Engineer: The target is a DUF7710 domain-containing protein from Pseudomonas, possibly just one domain of it.

Its sequence is: MKYIWVFNGEMARFPSALFISLEDAKDWVNHNKLTGILTKYPVNIGIYDWAIKNSLFRPTEDKHNSSSFIGSFTCASMDHLHFEDGEED

The starting design is a 72-residue minibinder: MRKRTNKVVLKFPSEEAREAAFRAAIEAFERRHGVRAKFAAEYWTLRAPEARLFVGPDPGSGLYIERILISN

A model of the two together, with the target as the first chain:
Amino acid sequence: MKYIWVFNGEMARFPSALFISLEDAKDWVNHNKLTGILTKYPVNIGIYDWAIKNSLFRPTEDKHNSSSFIGSFTCASMDHLHFEDGEED
Amino acid sequence: MRKRTNKVVLKFPSEEAREAAFRAAIEAFERRHGVRAKFAAEYWTLRAPEARLFVGPDPGSGLYIERILISN
């Protein structure tokens, strides 16, 4: 399975960069002294589907199948790294 | 300088209980360290010179908590 690293800056509404290589992502974050988070996303699968496939979530109610639930589905325990002023926490 | 990191997912019996714990963790850190929470992606992030707290929702009424203690 392919993965990509997604950077979200502190207080930013949208991600500002995607990297295949974690080392390239860290270099970019360090070079620009960024504060934020790099999160590891699987490619070509939604996070709702990914979480179910990996036994991290099981739908048990009708609301769990709604479009808004699926489209807004995320999980904070996904692999990630926090940065402050370009340095990993 | 040394860092000690602890990461945990806590499970709660309801969304209400999870939200109360979420708010309590944030407020306690803000009060103890005199800082304000900010967000990044799914996390409320709190940073003080001696500590970091990252808190965010996990599926199934879960709360992800990551704490870093920083010492000289």
């Amino acid at each position: 399975m392919k993965y990509i690293w997604v950077f979200n800056g502190e207080m930013a509404r949208f991600p500002s960069a995607l990297f295949i290589s974690l080392e390239d992502a860290k270099d970019w974050v360090n070079h620009n002294k960024l504060t934020g988070i790099l999160t590891k996303y699987p490619v070509n699968i939604g996070i709702y589907d990914w979480a179910i496939k990996n036994s991290l979530f099981r739908p048990t109610e009708d609301k769990h199948n709604s479009s808004s639930f699926i489209g807004s589905f995320t999980c904070a325990s996904m692999d990630h790294l926090h940065f402050e002023d370009g340095e990993e926490d | 300088m040394r860092k000690r990191t602890n990461k945990v997912v806590l499970k709660f019996p309801s969304e209400e209980a999870r939200e109360a714990a979420f708010r309590a963790a944030i407020e306690a850190f803000e009060r103890r360290h005199g800082v304000r929470a900010k967000f990044a992606a799914e996390y409320w992030t709190l940073r003080a010179p001696e500590a970091r707290l990252f808190v965010g929702p996990d599926p199934g009424s879960g709360l992800y908590i990551e704490r870093i203690l920083i010492s000289n």

What is the site like?

Analyst: It consists mostly of strands and loops. The target presents a stretch from N8 to R13, nonpolar side chains such as I37 and F57, a loop from F73 to S77, the histidines H80 and H82, and the acidic E84 and D89. All structures and binding effects here are computed predictions, not experimental measurements.

Engineer: The first trial is F39K. In the binder's second strand, F39 lies against target M11 and shares a backbone hydrogen bond with it. Should this count as a gain-of-binding variant?

Analyst: No, it is predicted to lose binding. The lysine only grazes target M11 and A12. Contacts also shift elsewhere, with binder Y43 losing its hold on target A76. The aromatic ring probably gives methionine a better packing partner than a flexible, charged chain does. The starting sequence remains the working design.

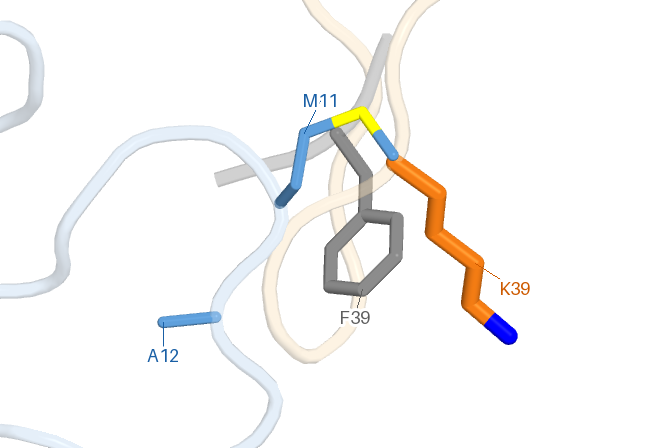
F39K beside target M11 and A12, with the old side chain gray, the new one orange and target residues blue. The close-ups each come from a single predicted structure, whose polar contacts are dashed; the text follows the consensus of the predictions, so the two can differ.

Engineer: Binder E42, in a loop, touches target T74 and hydrogen-bonds to it. Does E42L lose affinity?

Analyst: Yes, predicted affinity falls sharply. The variant has no reliable placement on the target, so its contacts are unknown. Leucine's side chain cannot hydrogen-bond, which suggests that a polar group matters beside this threonine.

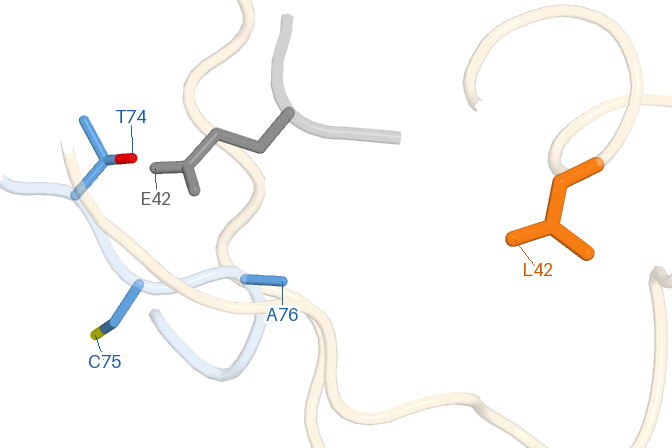
E42L laid onto the earlier design's pose, near target T74, C75 and A76.

Engineer: In the binder's third strand, R47 forms salt bridges with target E84 and D89 and a hydrogen bond to the backbone of F83. Does R47M bind more tightly than the working design?

Analyst: No, modelled binding is far weaker, and no trustworthy bound arrangement emerges. Methionine keeps much of the length but has neither the charge nor the hydrogen-bond donors that this acidic patch seems to require.

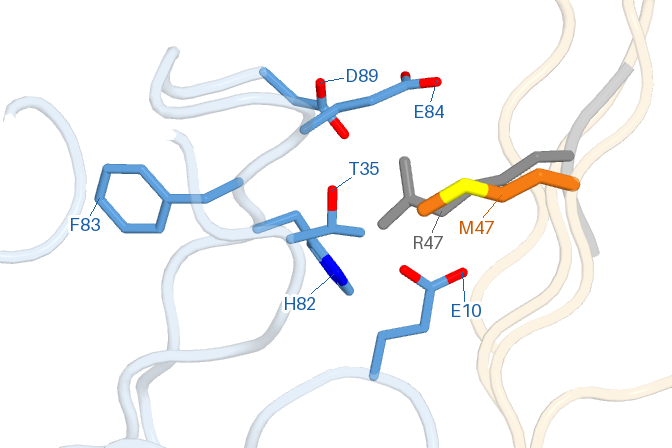
R47M with target E10, T35, H82, F83, E84 and D89.

Engineer: Binder E66, in the fifth strand, hydrogen-bonds to target H80 and H82. Is E66M affinity-enhancing, affinity-reducing or neutral?

Analyst: Strongly affinity-reducing in the prediction, with the binder's position left uncertain. A carboxylate can accept hydrogen bonds from both histidines at once, and methionine is probably a poor stand-in for that.

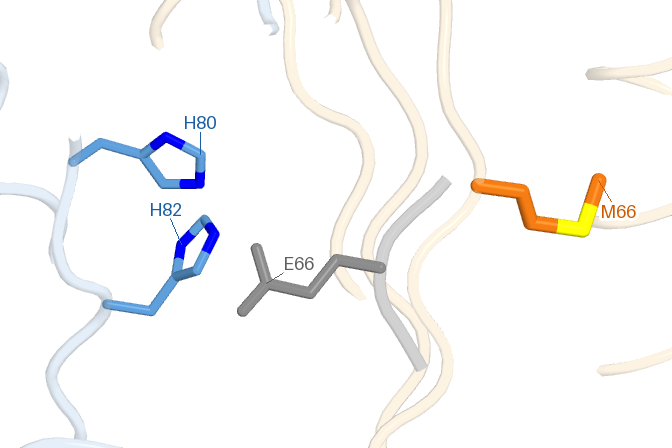
E66M superimposed on the earlier design's pose, beside target H80 and H82.

Engineer: Binder A41 is a loop residue resting against target N8. What does A41G do to affinity?

Analyst: It raises predicted affinity, so A41G enters the working design. The glycine makes a backbone hydrogen bond with target A12. Binder F39 gains contact with target R13, and binder A40 with target I37, although some contacts with target H82 and D89 go. Glycine's small size and flexibility may let the loop settle closer.

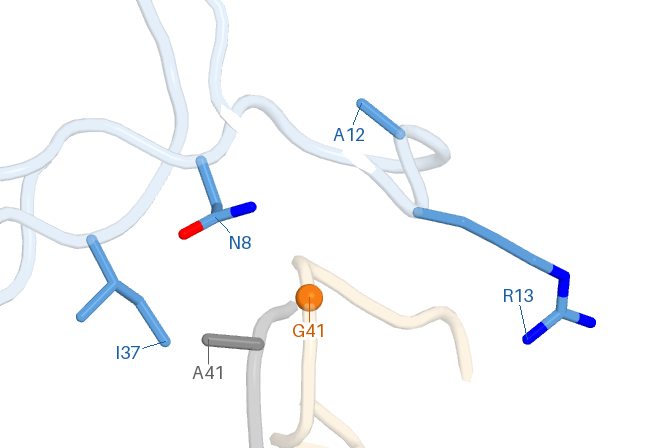
A41G among target N8, A12, R13 and I37.

Engineer: In the third strand, binder Y43 lies against target I37, A76 and H80, hydrogen-bonding to H80 and the A76 backbone. Does Y43M cost us any binding?

Analyst: No, it gains binding in the model and is carried forward. Methionine gives up both hydrogen bonds but keeps the packing and also reaches target H82, while binder R52 regains a salt bridge to target D89. A flexible nonpolar chain may fit this surface better than a rigid ring.

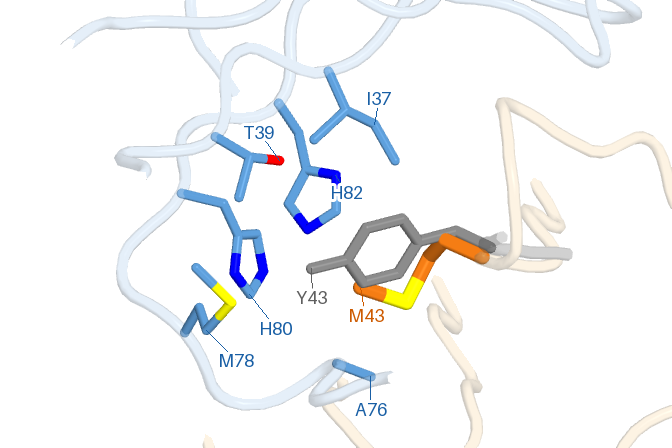
Y43M with target I37, T39, A76, M78, H80 and H82.

Engineer: Binder N6, in the first strand, has no lasting contact with the target. Is N6Y a gain-of-binding substitution?

Analyst: No, it is predicted to be neutral and is not kept. The tyrosine finds no steady partner either, presumably because it lies too far from the target.

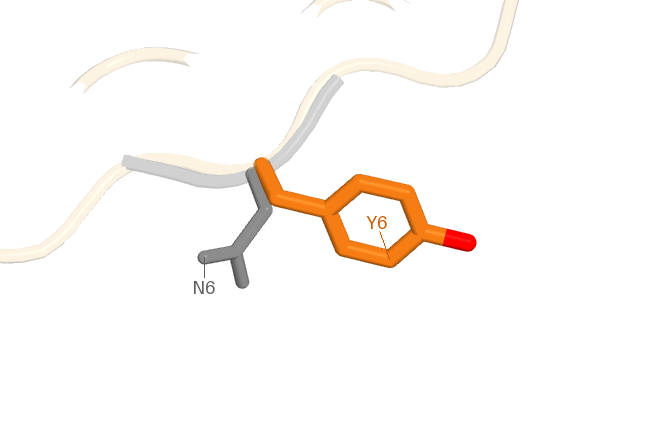
N6Y, with no target residue close enough to be drawn.

Engineer: Binder S71, in the fifth strand, also lacks a steady target contact. Does S71T lose affinity?

Analyst: No, computed affinity is preserved. Threonine likewise stays off the interface, so its extra methyl group probably has nothing to act on. The working design keeps serine.

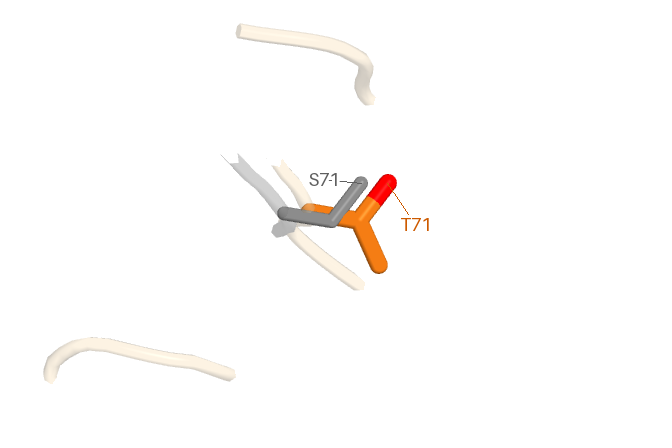
S71T, with no target residue within drawing range.

Engineer: Back in the loop, binder G41 has its backbone hydrogen bond to target A12. Does G41I bind more tightly than the working design?

Analyst: No, it is expected to bind far more weakly, and it cannot be placed with confidence. With glycine ahead of alanine and isoleucine well behind, the likely explanation is that this loop has little room for a side chain.

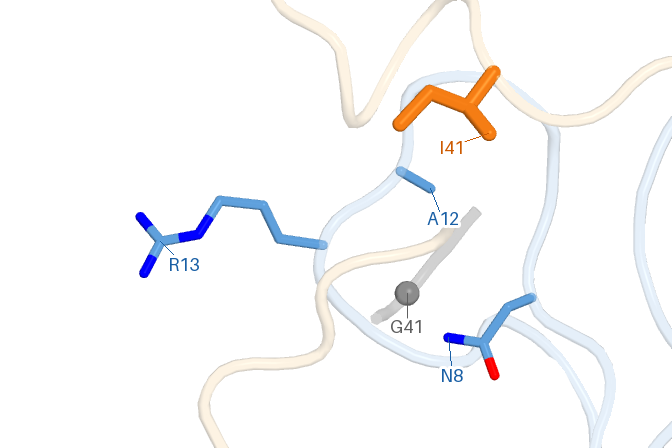
G41I laid onto the earlier design's pose, near target N8, A12 and R13.

Engineer: Binder V9, in the first strand, just brushes target S77. How would you classify V9L?

Analyst: Neutral for predicted affinity, so valine stays. Leucine makes no stable target contact. Binder D58 picks up target C75 and binder I68 picks up target D89, but those additions apparently count for little.

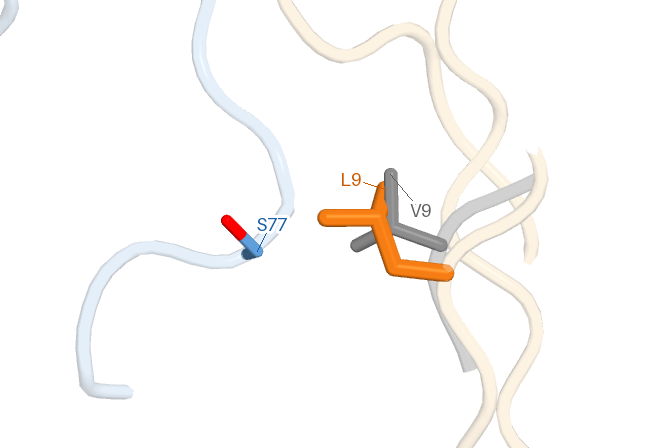
V9L near target S77.

Engineer: In the second strand, binder A40 sits against target N8 and I37. What does A40V do to affinity?

Analyst: It reduces modelled affinity. Valine touches target E10, G36 and I37, but neighbouring binder F39 loses its packing against target M11, A12 and R13. The branched side chain may make room for itself at its neighbour's expense.

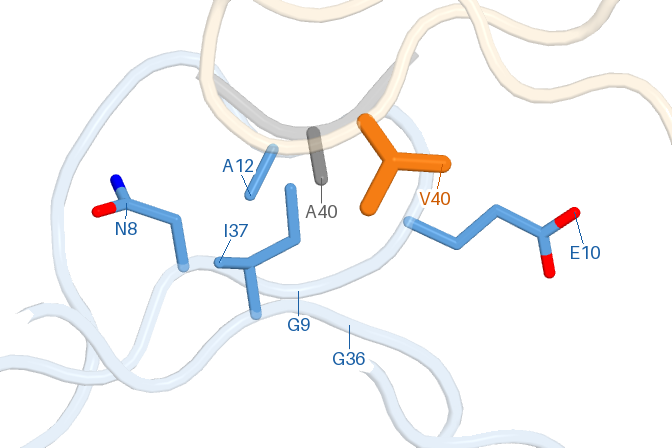
A40V among target N8, G9, E10, A12, G36 and I37.

Engineer: In the working design, binder E42 now touches target T74 without a hydrogen bond. Does E42N cost us anything?

Analyst: No, predicted binding improves, and E42N joins the working design. Asparagine hydrogen-bonds to target T74 and lies against both T74 and A76. Binder A40, P57 and I68 gain contacts with target G36, T74 and D89 respectively, while a few others go, including the backbone bond from binder G41. A shorter, neutral polar group seems to suit this spot.

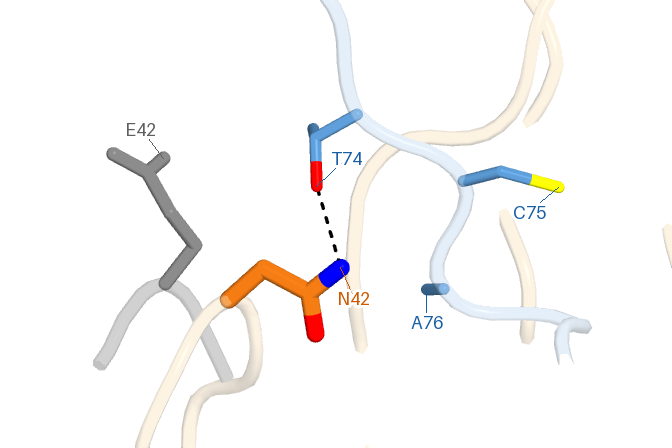
E42N beside target T74, C75 and A76.

Engineer: Next, N42P replaces that asparagine, which engages target T74 and A76. Should it be considered a gain-of-binding variant?

Analyst: No, it loses a great deal of predicted binding. Proline touches target I37 instead, binder A40 loses target G36 and I37, and binder P57 loses target T74. Proline offers no polar side chain, and its ring may also distort the loop.

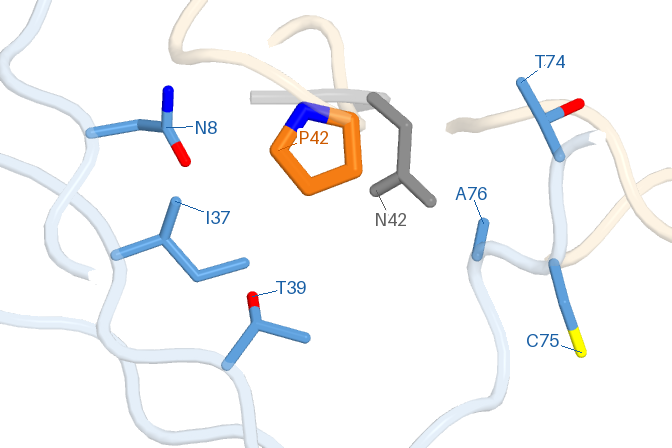
N42P with target N8, I37, T39, T74, C75 and A76.

Engineer: E66T changes the binder glutamate that bridges target H80 and H82. Does this variant lose affinity?

Analyst: Yes, the computed loss is large. Threonine holds no steady target contact, and binder A40, N42 and P57 each lose some packing. Although polar, it is probably too short to reach the histidines.

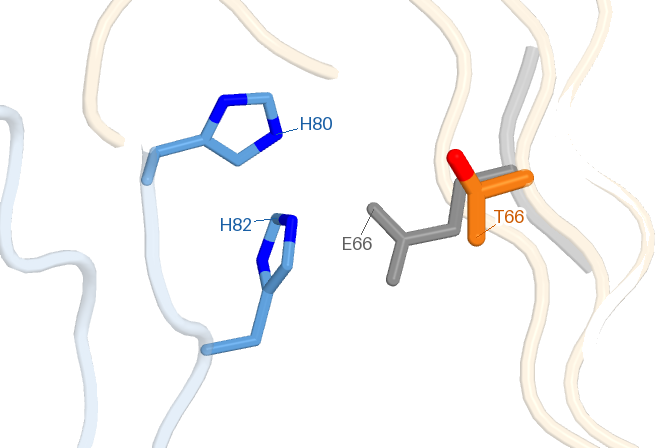
E66T with target H80 and H82.

Engineer: V9A shrinks the binder valine that grazes target S77. Does it bind more tightly than the working design?

Analyst: No, predicted binding is essentially unchanged, and it is not adopted. Alanine has no lasting target contact, though binder D58 now rests against target S77. With both a larger and a smaller residue tolerated, this position looks peripheral.

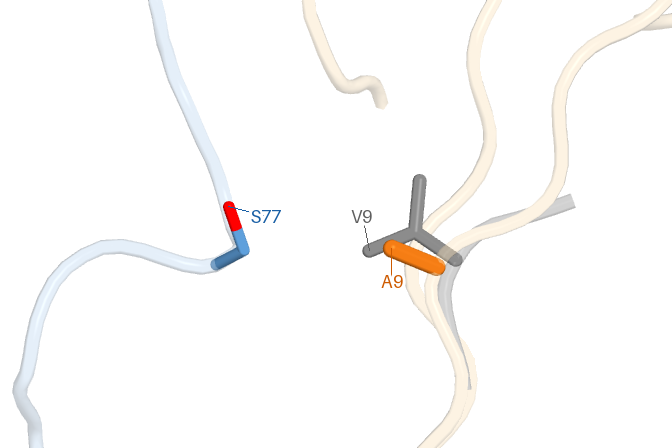
V9A near target S77.

Engineer: E66A puts alanine in place of the binder's hydrogen-bond partner for target H80 and H82. Is it enhancing, reducing or neutral?

Analyst: It greatly reduces predicted affinity and leaves no dependable pose. Methionine, threonine and alanine all fall far behind, suggesting that this position needs both glutamate's reach and its hydrogen-bond acceptors.

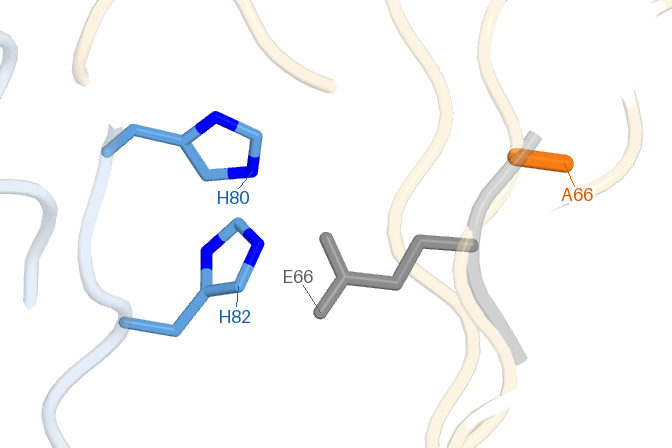
E66A superimposed on the earlier design's pose, beside target H80 and H82.

Engineer: Binder R52, in the fourth strand, forms salt bridges with target E84 and D89. What does R52A do to affinity?

Analyst: It leaves modelled affinity about where it is, and the working design retains arginine. Both salt bridges vanish, as does the contact between binder A40 and target G36. Binder R47 pairs with the same acids, which may make a second arginine redundant.

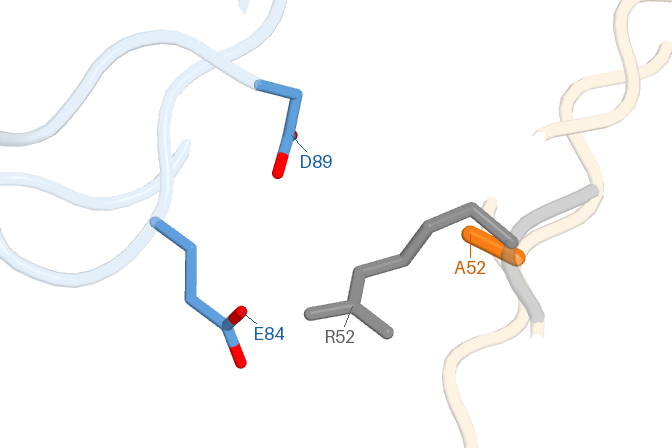
R52A with target E84 and D89.

Engineer: Binder K11, in the first strand, makes only glancing contact with target L56. Does K11H cost any binding?

Analyst: No, binding is predicted to hold, but without a gain lysine stays. Histidine has no steady target partner, while binder D58 adds packing against target S77. The lysine's contact probably contributes little.

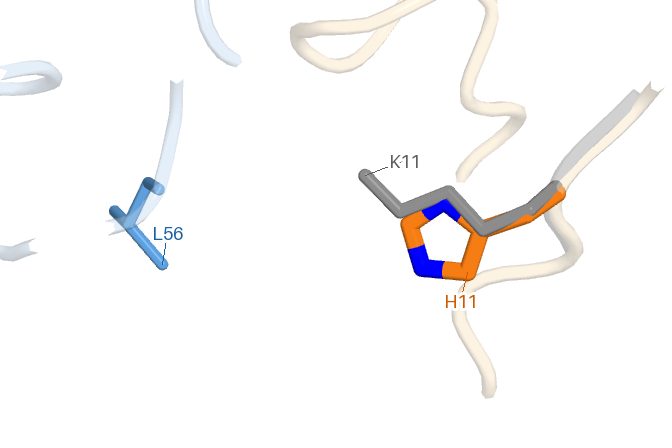
K11H near target L56.

Engineer: In the fourth strand, binder F54 leans on target H82. Is F54R a gain-of-binding variant?

Analyst: No, predicted binding drops steeply. Arginine still touches target H82 and adds a salt bridge to D89. However, binder R47 loses its links to target D89 and the F83 backbone, and binder E66 loses its hydrogen bond to target H80. The new charge may compete with R47 and draw E66 out of place.

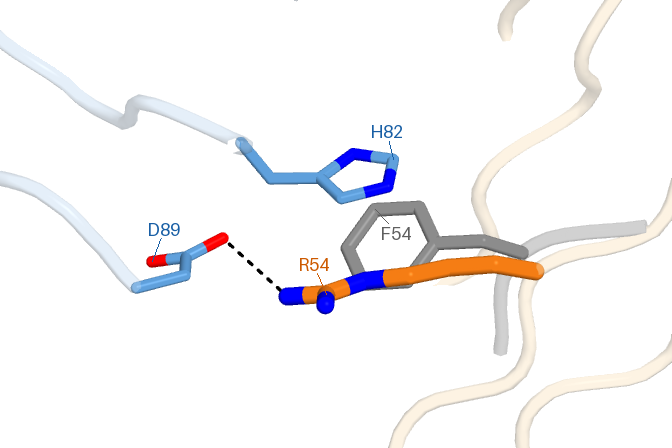
F54R beside target H82 and D89.

Engineer: Which design comes out best overall?

Analyst: The one carrying A41G/E42N/Y43M. It is predicted to bind far better than the start, and its interface is modelled with confidence.

Its sequence is: MRKRTNKVVLKFPSEEAREAAFRAAIEAFERRHGVRAKFAGNMWTLRAPEARLFVGPDPGSGLYIERILISN

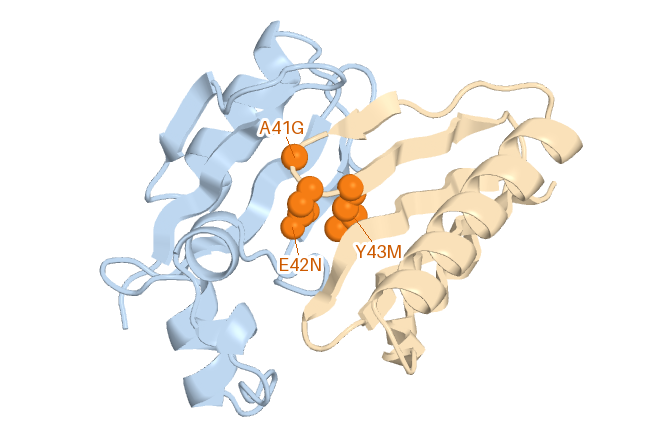
The whole final complex, with the target pale blue, the binder pale orange and the A41G/E42N/Y43M side chains as orange spheres.

Engineer: So what does this target want from a binder?

Analyst: The predictions favor two polar anchors on the binder: arginine at 47 for target E84, D89 and the F83 backbone, and glutamate at 66 for target H80 and H82. They also favor nonpolar packing, with binder M43 across target I37, A76 and the histidines, binder F54 against target H82, and binder F39 against target M11. Around the binder's loop they prefer compact residues: alanine at 40, glycine at 41, and asparagine at 42 to hydrogen-bond with target T74.

Binder K38 pairs with target E10, and binder P57, D58, P59 and Y64 line the target's F73 to S77 loop, but no substitution tests their importance. The changes at binder positions 6, 9, 11, 52 and 71 make little predicted difference.

On the binder, the predictions argue against bulk at 40 or 41, leucine or proline at 42, removing either anchor, and exchanging the rings at 39 or 54 for positive charges, even where that creates a new salt bridge.